# Design review: a minibinder for an Aerococcus SseB domain protein

The target is the SseB protein N-terminal domain-containing protein from Aerococcus.

Target sequence: MLYFMERKGGLLMTKDIEAVIDRYKEEKTGANTLALLQAVQKSQFQVLLAKDQDGARAGEQERLITVKSPDALTYLAVFTPRGLEAVLADLGPLNTKDLAYADLAAMFMDEKDNPQLAGFMINNNTDHIKFTRELIQKIART

Starting binder: MSEKEGSLRVVVTEDGELKVVSPDDNDLDYVHVVPAERVEEVIRRNLPILEKGREYLRRQGYDPAIFVSMAKLPDGSYLMVFEILARKLQ

The predicted pose of the binder on its target:
Amino acid sequence: MLYFMERKGGLLMTKDIEAVIDRYKEEKTGANTLALLQAVQKSQFQVLLAKDQDGARAGEQERLITVKSPDALTYLAVFTPRGLEAVLADLGPLNTKDLAYADLAAMFMDEKDNPQLAGFMINNNTDHIKFTRELIQKIART
Amino acid sequence: MSEKEGSLRVVVTEDGELKVVSPDDNDLDYVHVVPAERVEEVIRRNLPILEKGREYLRRQGYDPAIFVSMAKLPDGSYLMVFEILARKLQ
Repeated sequence: MLYFMERKGGLLMTKDIEAVIDRYKEEKTGANTLALLQAVQKSQFQVLLAKDQDGARAGEQERLITVKSPDALTYLAVFTPRGLEAVLADLGPLNTKDLAYADLAAMFMDEKDNPQLAGFMINNNTDHIKFTRELIQKIART
Repeated sequence: MSEKEGSLRVVVTEDGELKVVSPDDNDLDYVHVVPAERVEEVIRRNLPILEKGREYLRRQGYDPAIFVSMAKLPDGSYLMVFEILARKLQ
């Protein structure tokens, strides 16, 4: 089954990914899996920036927040607006940065880039949607 | 995921093995990426694997159904999922 999502503006695009995530979680089928993969590839996400006031880390001003999953691997944490609201309510205010899927994927294409990261995880506090380095490379090579 | 007790999802990996997908597991590595010219070959290869899995699950007391899903990528290749969705019979 072919699933197509058409983006008709930035705000609708953001709500579209959250609705696709919800449908996937409600019913994990192949069709909903592919809809999720297509929607992620067309989306932007926010990453969290670590900020430290001690000043001792000169030259490391911008660090991306990562998460360890139950598989013992570490992932870059990325968020939709809904997921971001939830995590900031828990952790307090943090700086964010917008990254499109293409920017995220580029971080994982060379095995020497970000070797400590196994991929990225969308909404690790609610939805735990895992994009492994292997999956990202597989989609890109075709 | 408690609402789906007795449900089972099984996929065919790219290596041709059947794998049970946990409701809590959001690993998507079982998705196949297939060049357009190989779609027919890949379906032909994986359907017998799915049929064997469906028959096995039927004997284990499930009501299995086979699904093949696909979506076209911009370069003309396809994302594909080969799966059995099954519910436990009484």

All structures and binding effects here are computed, and however plausible they look, none has been measured.

## Around the target's Lys28 and Lys138

R9W+D25N+E83Q reduces predicted binding relative to the starting design, which remains the incumbent. Strand residue Arg9 hydrogen-bonds to the target's Lys28 backbone and Thr33, whereas tryptophan only rests against the target's Glu27 and Lys28. Binder Asn25 and Gln83 both bond to that Lys28 backbone, but binder Asp29 loses its bonds to the target's Thr132 and Lys138. Arginine's reach and multiple donors are probably hard to replace.

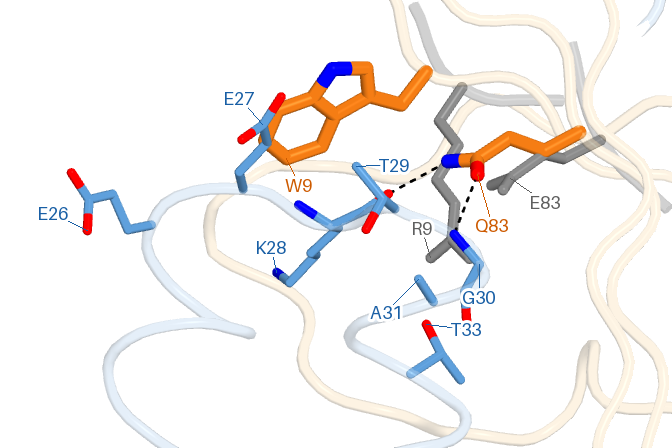
R9W and E83Q near the target's Lys28, Thr29, Gly30 and Thr33, with old side chains gray, new ones orange and target residues blue. Here and below, any dashes link polar atoms that lie close in one sampled model; only those that persist from model to model count as bonds in the text.

With E14F+V31A, computed binding goes down sharply. Both changes lie in binder loops. Phe14 still touches the target's Lys138 but cannot form glutamate's salt bridge. Ala31 only grazes the target's Leu37, which valine covered, and the backbone bond to Lys138 disappears. Either the lost charge pair or the lost hydrophobic contact could be responsible.

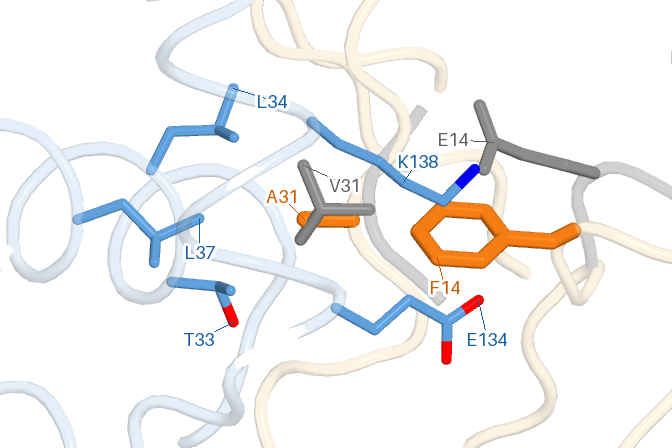
E14F and V31A beside the target's Leu34, Leu37, Glu134 and Lys138.

M1W+N26Q leaves predicted binding essentially unchanged, so the incumbent stays. Binder Trp1 finds no lasting contact. In the loop, Gln26 gives up asparagine's hydrogen bonds to the target's Lys28 and the backbone of Asp127 and His128, and lies against His128 and Lys130 instead. A new salt bridge from binder Asp27 to that lysine may compensate.

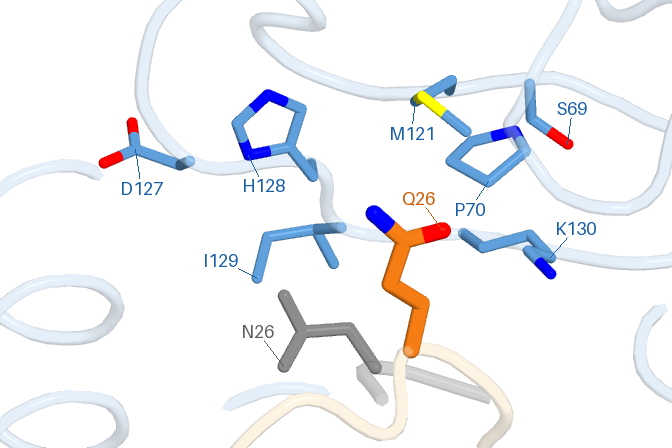
N26Q next to the target's Asp127, His128, Ile129 and Lys130.

R9S+V31Y+V33I is expected to reduce affinity greatly. The mutant has no reliably predicted binding position, so only the old contacts offer clues. Ser9 is likely too short for arginine's hydrogen bonds, and Tyr31 may crowd the target's Leu37. Ile33 adds bulk where valine already met the target's Lys138, Ile139 and Thr142.

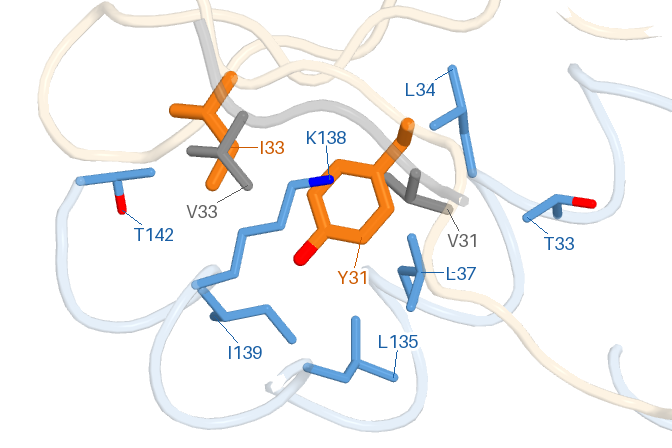
V31Y and V33I with the target's Leu37, Lys138, Ile139 and Thr142.

Predicted binding is reduced for R9L+A71E+L85R, a set of strand changes. Leu9 touches the target's Lys28, but its hydrocarbon side chain cannot make arginine's hydrogen bonds. Glu71 keeps alanine's contacts while bringing a charge beside the target's hydrophobic Leu34, and Arg85 meets the target's Thr29 as leucine did. Binder Asp29 again loses its bonds, suggesting that the disturbance spreads along the interface.

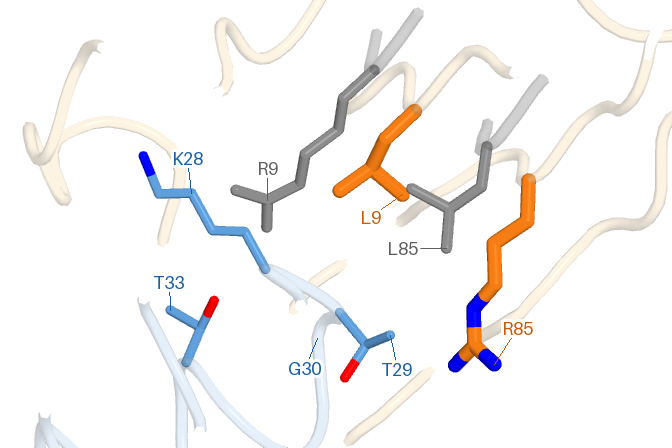
R9L and L85R near the target's Lys28, Thr29, Gly30 and Thr33.

## Binder loops and the neighboring sheet

N26H+D29E lowers computed binding. His26 contacts the target's His128 but loses asparagine's hydrogen bonds and its contact with Ile129. Glu29 keeps the bonds to the target's Thr132 and Lys138 and adds one to the Leu135 backbone, though it remains near the like-charged Glu134. Gln26 shed the same bonds without a net cost, so their loss alone does not explain the result.

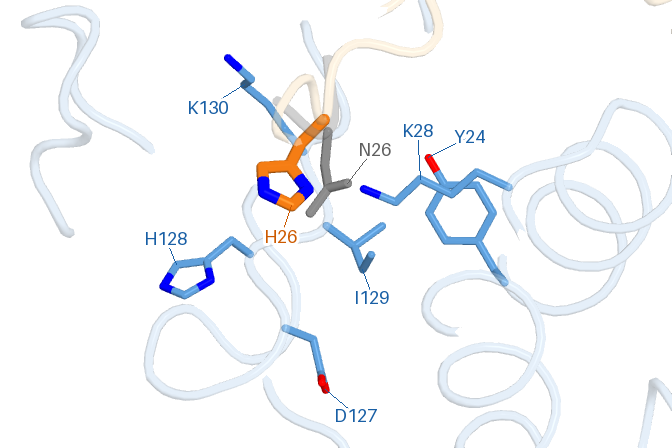
N26H among the target's Tyr24, Lys28, Asp127, His128 and Ile129.

P23L+S77I is also expected to reduce affinity. Leu23 preserves the loop's backbone bond to the target's Lys28, although it lacks proline's rigidity. On the strand, Ile77 touches the target's Thr142 but has no hydroxyl to bond with it. Binder Val33 and Asp75 also lose contact with that threonine, so this edge may sit less snugly.

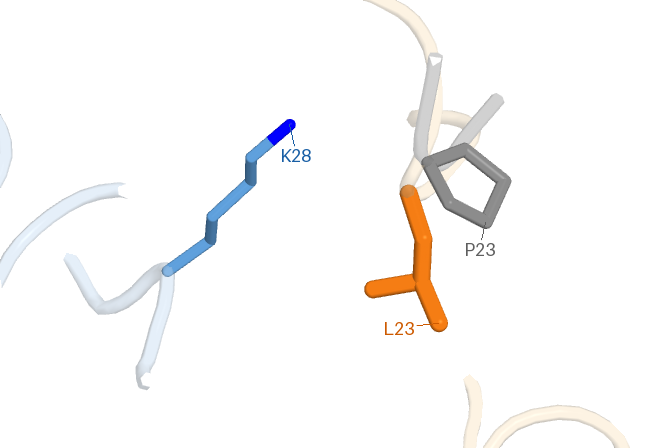
P23L beside the target's Lys28.

Computed binding goes down with N26L+M70E+M80F. Leu26 replaces asparagine's polar network with a simple contact to the target's His128, and binder Asp29 loses its bond to the target's Thr132. Strand positions 70 and 80 hardly reach the target's Leu34 before or after, so any effect there may come through the binder's own fold.

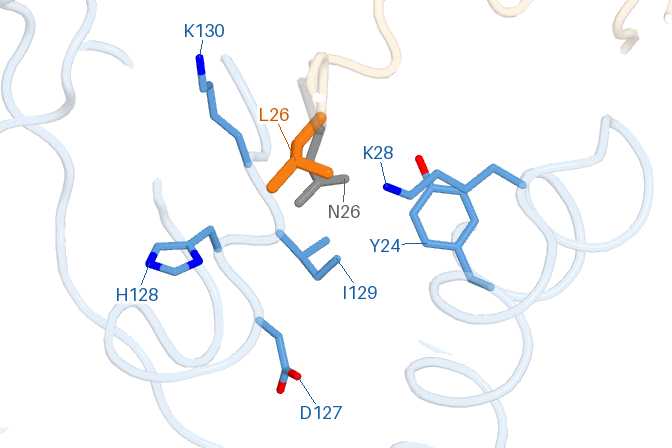
N26L with the target's Tyr24, Lys28, His128 and Ile129.

## Along the target's helix from Gly30 to Gln41

A71Q+E83Y brings a large drop in predicted binding. No dependable arrangement of the complex emerges. In the incumbent, Ala71 sits against the target's Leu34 and Gln38, and Glu83 bonds to the target's Gly30 backbone. Larger side chains could hold the binder's sheet away from this helix, but that is conjecture.

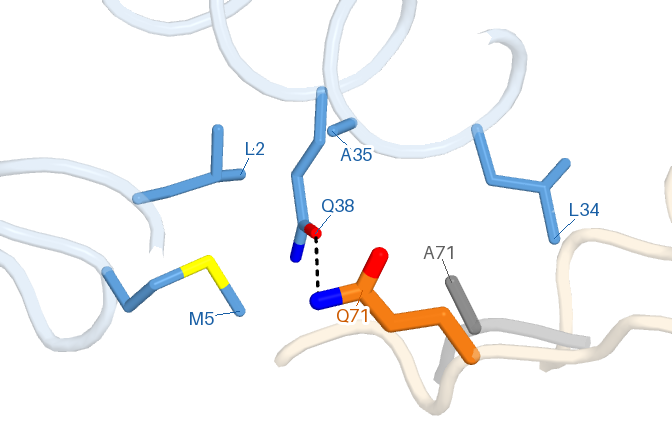
A71Q facing the target's Leu34, Ala35 and Gln38.

I43T+L73Q improves predicted binding, and this mutant becomes the incumbent. Strand residue Leu73 only brushed the target's Gln41 and Thr142, whereas glutamine hydrogen-bonds to Gln38 and Gln41. An amide, able both to donate and to accept, suits these polar neighbors. Thr43, in a binder helix, picks up a contact with the target's Phe4. The new bonds are the likelier explanation, though neither change is tested alone.

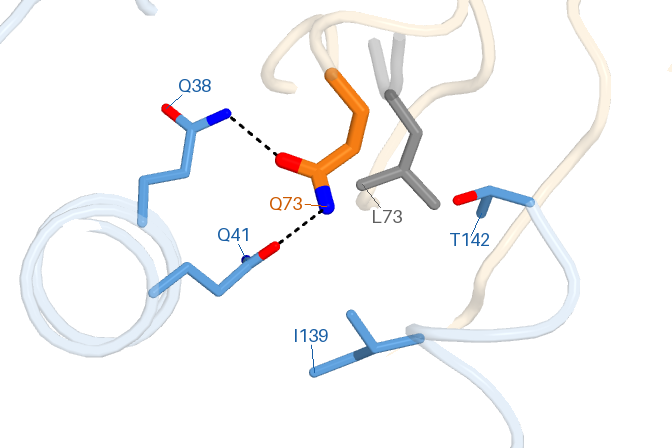
L73Q near the target's Gln38, Gln41, Ile139 and Thr142.

For E3F+S69P, computed binding holds about level, and neither change is kept. Binder position 3 has no persistent target contact in either form. Loop residue Pro69 trades serine's hydrogen bond to the target's Ala31 backbone for nonpolar contact across Gly30, Ala31 and Leu34. Binder Thr43 loses the target's Phe4, which hints that this contact matters little.

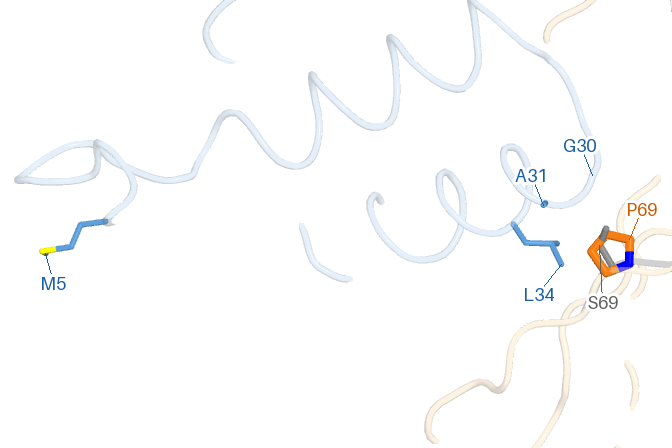
S69P against the target's Gly30, Ala31 and Leu34.

D63E+K72E likewise leaves predicted binding unchanged and is set aside. Strand position 63 stays clear of the target. Position 72 bonds to the target's Gln38 through its backbone, which probably explains why reversing the side chain's charge is tolerated.

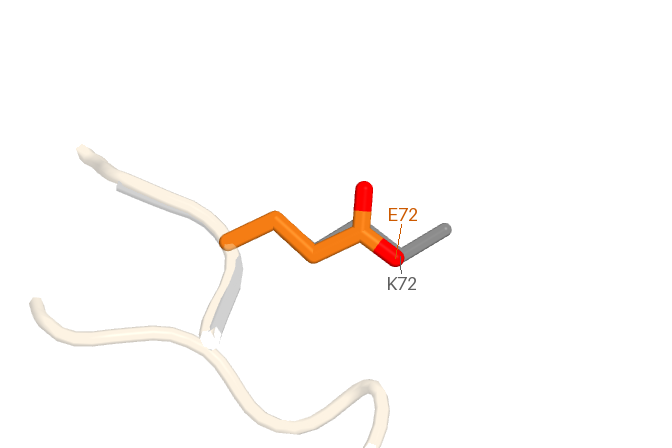
K72E, with no target residue near enough to be drawn.

E14K+A71F+K72Y is expected to reduce affinity severely. Lys14 forms a salt bridge with the target's Glu134, but now faces Lys138 with a like charge. Phe71 spreads over the target's Arg7, Ala31, Leu34, Ala35 and Gln38, while Tyr72 keeps the backbone bond. Charge repulsion or crowding by the phenyl ring may outweigh the added contacts.

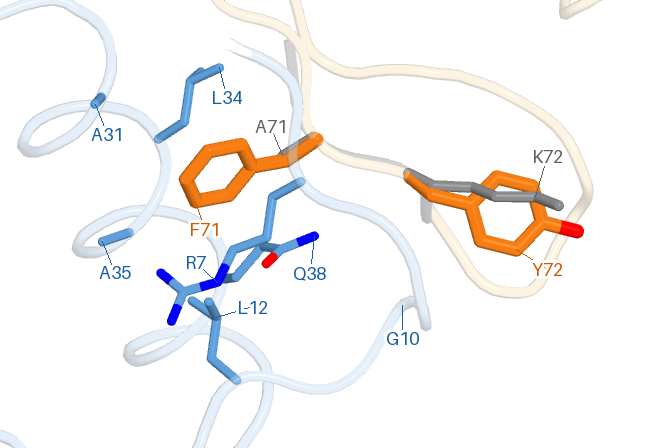
A71F and K72Y near the target's Arg7, Ala31, Leu34, Ala35 and Gln38.

## The loop facing the target's Tyr24 and Ile129 to Leu135

With L28F+S69P+D75S, computed binding goes up, and the mutant takes over as the incumbent. Binder Leu28 touched the target's Tyr24 and Leu37. Phenylalanine keeps those and extends to Thr33, Leu36, Ile129, Phe131 and Leu135, filling a largely hydrophobic pocket. Binder Asn26 also gains a bond to Tyr24. Pro69 repeats its earlier contacts, and Ser75 touches the target's Thr142 as aspartate did. Because S69P appeared in a neutral mutant, Phe28 is the most plausible source of the gain, although it is not isolated.

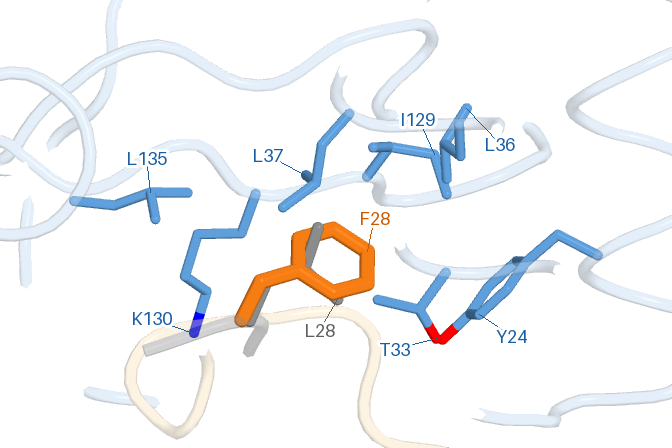
L28F among the target's Tyr24, Thr33, Leu36, Leu37, Ile129 and Leu135.

Predicted binding is about the same with D27Q+E83I, so the incumbent stands. Gln27 lies against the target's Lys130 as aspartate did. Ile83 gives up the bond to the target's Gly30 backbone, and binder Arg9 loses its bond to the target's Lys28 backbone, while binder Ser75 gains one to the target's Thr142. Neither acidic side chain appears essential.

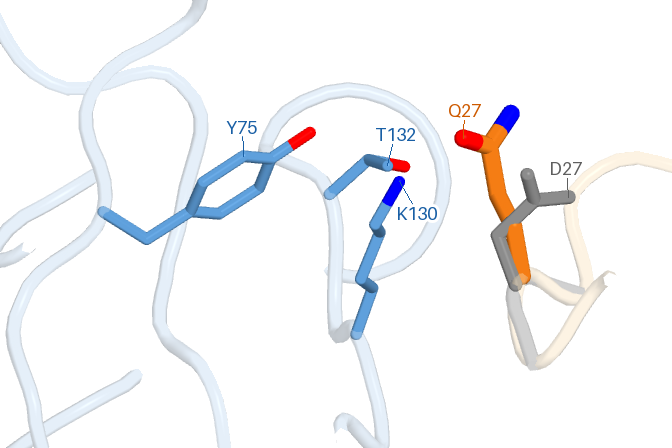
D27Q beside the target's Tyr75, Lys130 and Thr132.

D29H+Y30S makes no appreciable difference to computed binding and is not carried forward. His29 drops the bond to the target's Thr132 but removes a negative charge beside Glu134, touching that residue and Leu135 while keeping the backbone bond to Lys138. Ser30 loses tyrosine's bond to the target's Thr33. These trades may cancel, helped by a new salt bridge from binder Glu14 to the target's Arg141.

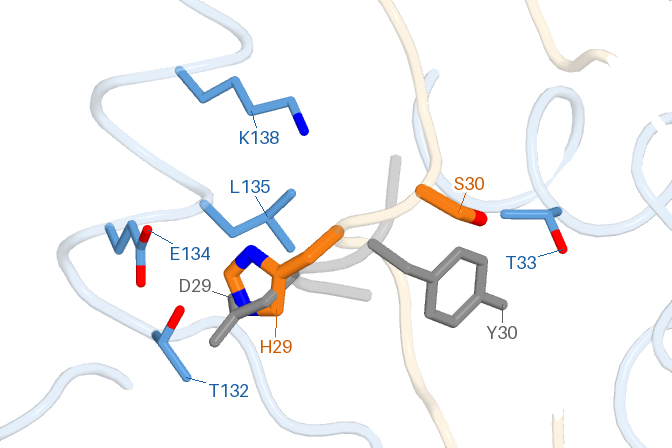
D29H and Y30S near the target's Thr33, Thr132, Glu134, Leu135 and Lys138.

N26I+P69A is expected to leave affinity much as it is, and the incumbent remains. Ile26 loses the side-chain bonds to the target's Tyr24, Lys28 and Asp127, but contacts His128 and Ile129 and retains the backbone pairing with Lys130. Ala69 keeps only the contact with the target's Gly30. Both positions seem adaptable in this background.

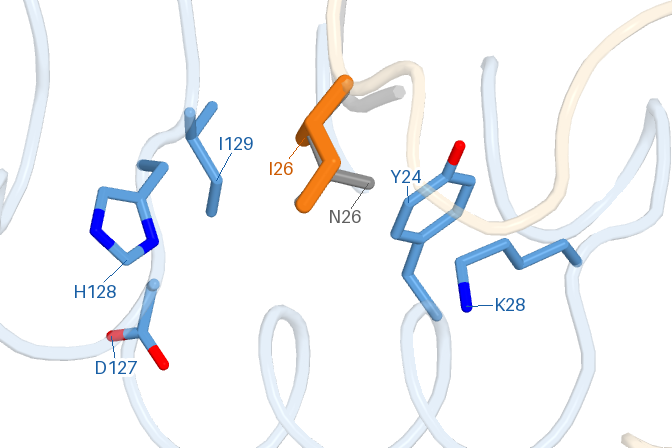
N26I with the target's Tyr24, Lys28, Asp127, His128 and Ile129.

With D27E+D29S+Y30Q, predicted binding is again unchanged, and nothing is adopted. The longer Glu27 forms a salt bridge with the target's Lys130 but also approaches the target's Asp71, a like charge. Ser29 and Gln30 largely withdraw from the target, giving up the bonds to its Thr132, Lys138 and Thr33. The salt bridge and the relief of repulsion near the target's Glu134 may offset these losses.

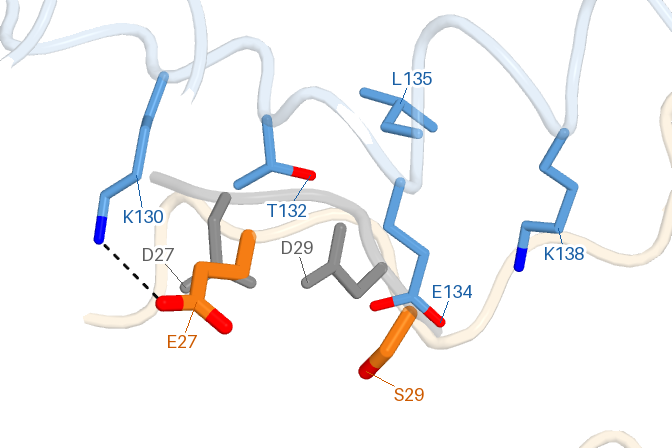
D27E and D29S near the target's Lys130, Thr132, Glu134 and Lys138.

E3N+E14G+L79H sends computed binding far down, and the binder shifts on the target. Position 3 still makes no regular contact. Gly14 abolishes the salt bridge to the target's Lys138, and strand residue His79 loses leucine's contacts with the target's Leu34 and Leu37. Binder Phe28 also loses the target's Phe131. Removing a charge pair while putting a polar ring on a hydrophobic face plausibly unseats the binder.

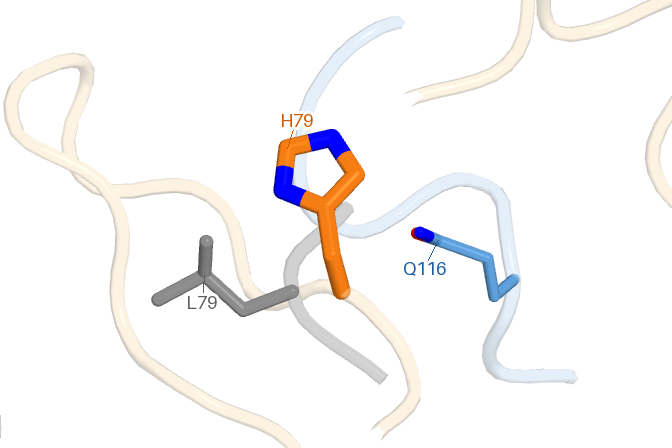
L79H with the target's Gln116, the old binder overlaid on the new pose.

## What the target favors

The best design carries L28F+I43T+S69P+L73Q+D75S. Its predicted binding is greatly improved over the start, and its interface is modelled with confidence.

Final binder: MSEKEGSLRVVVTEDGELKVVSPDDNDFDYVHVVPAERVEEVTRRNLPILEKGREYLRRQGYDPAIFVPMAKQPSGSYLMVFEILARKLQ

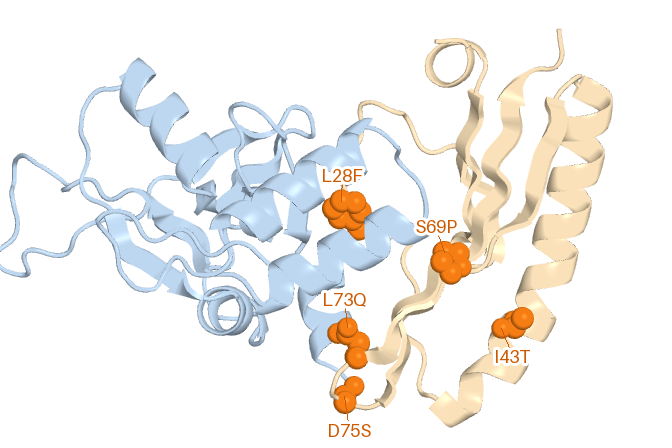
The whole final complex, with the target pale blue, the binder pale orange and side chains that differ from the start as orange spheres.

The predictions favor a hydrophobic center. Binder position 28 suits an aromatic ring in the pocket lined by the target's Tyr24, Leu36, Leu37, Ile129, Phe131 and Leu135. Moderate aliphatic side chains, Val31 and Leu79, cover the target's Leu37 and Leu34, and a small residue at binder position 71 appears to suit the close approach to that helix.

Around this center, the predictions favor specific polar partners: binder Arg9 for the target's Lys28 backbone and Thr33, Glu14 for the target's Lys138, and Gln73 for the target's Gln38 and Gln41. Binder positions 27, 29, 30, 69 and 72 tolerate alternatives, while results at 26 and 83 vary with the substitution and its companions.

The changes to avoid are replacing Arg9 or Glu14, shrinking or greatly enlarging Val31, enlarging Ala71, and making position 79 polar. Every mutant containing one of these has reduced predicted binding, though each also carries other changes, so the individual assignments remain inferences.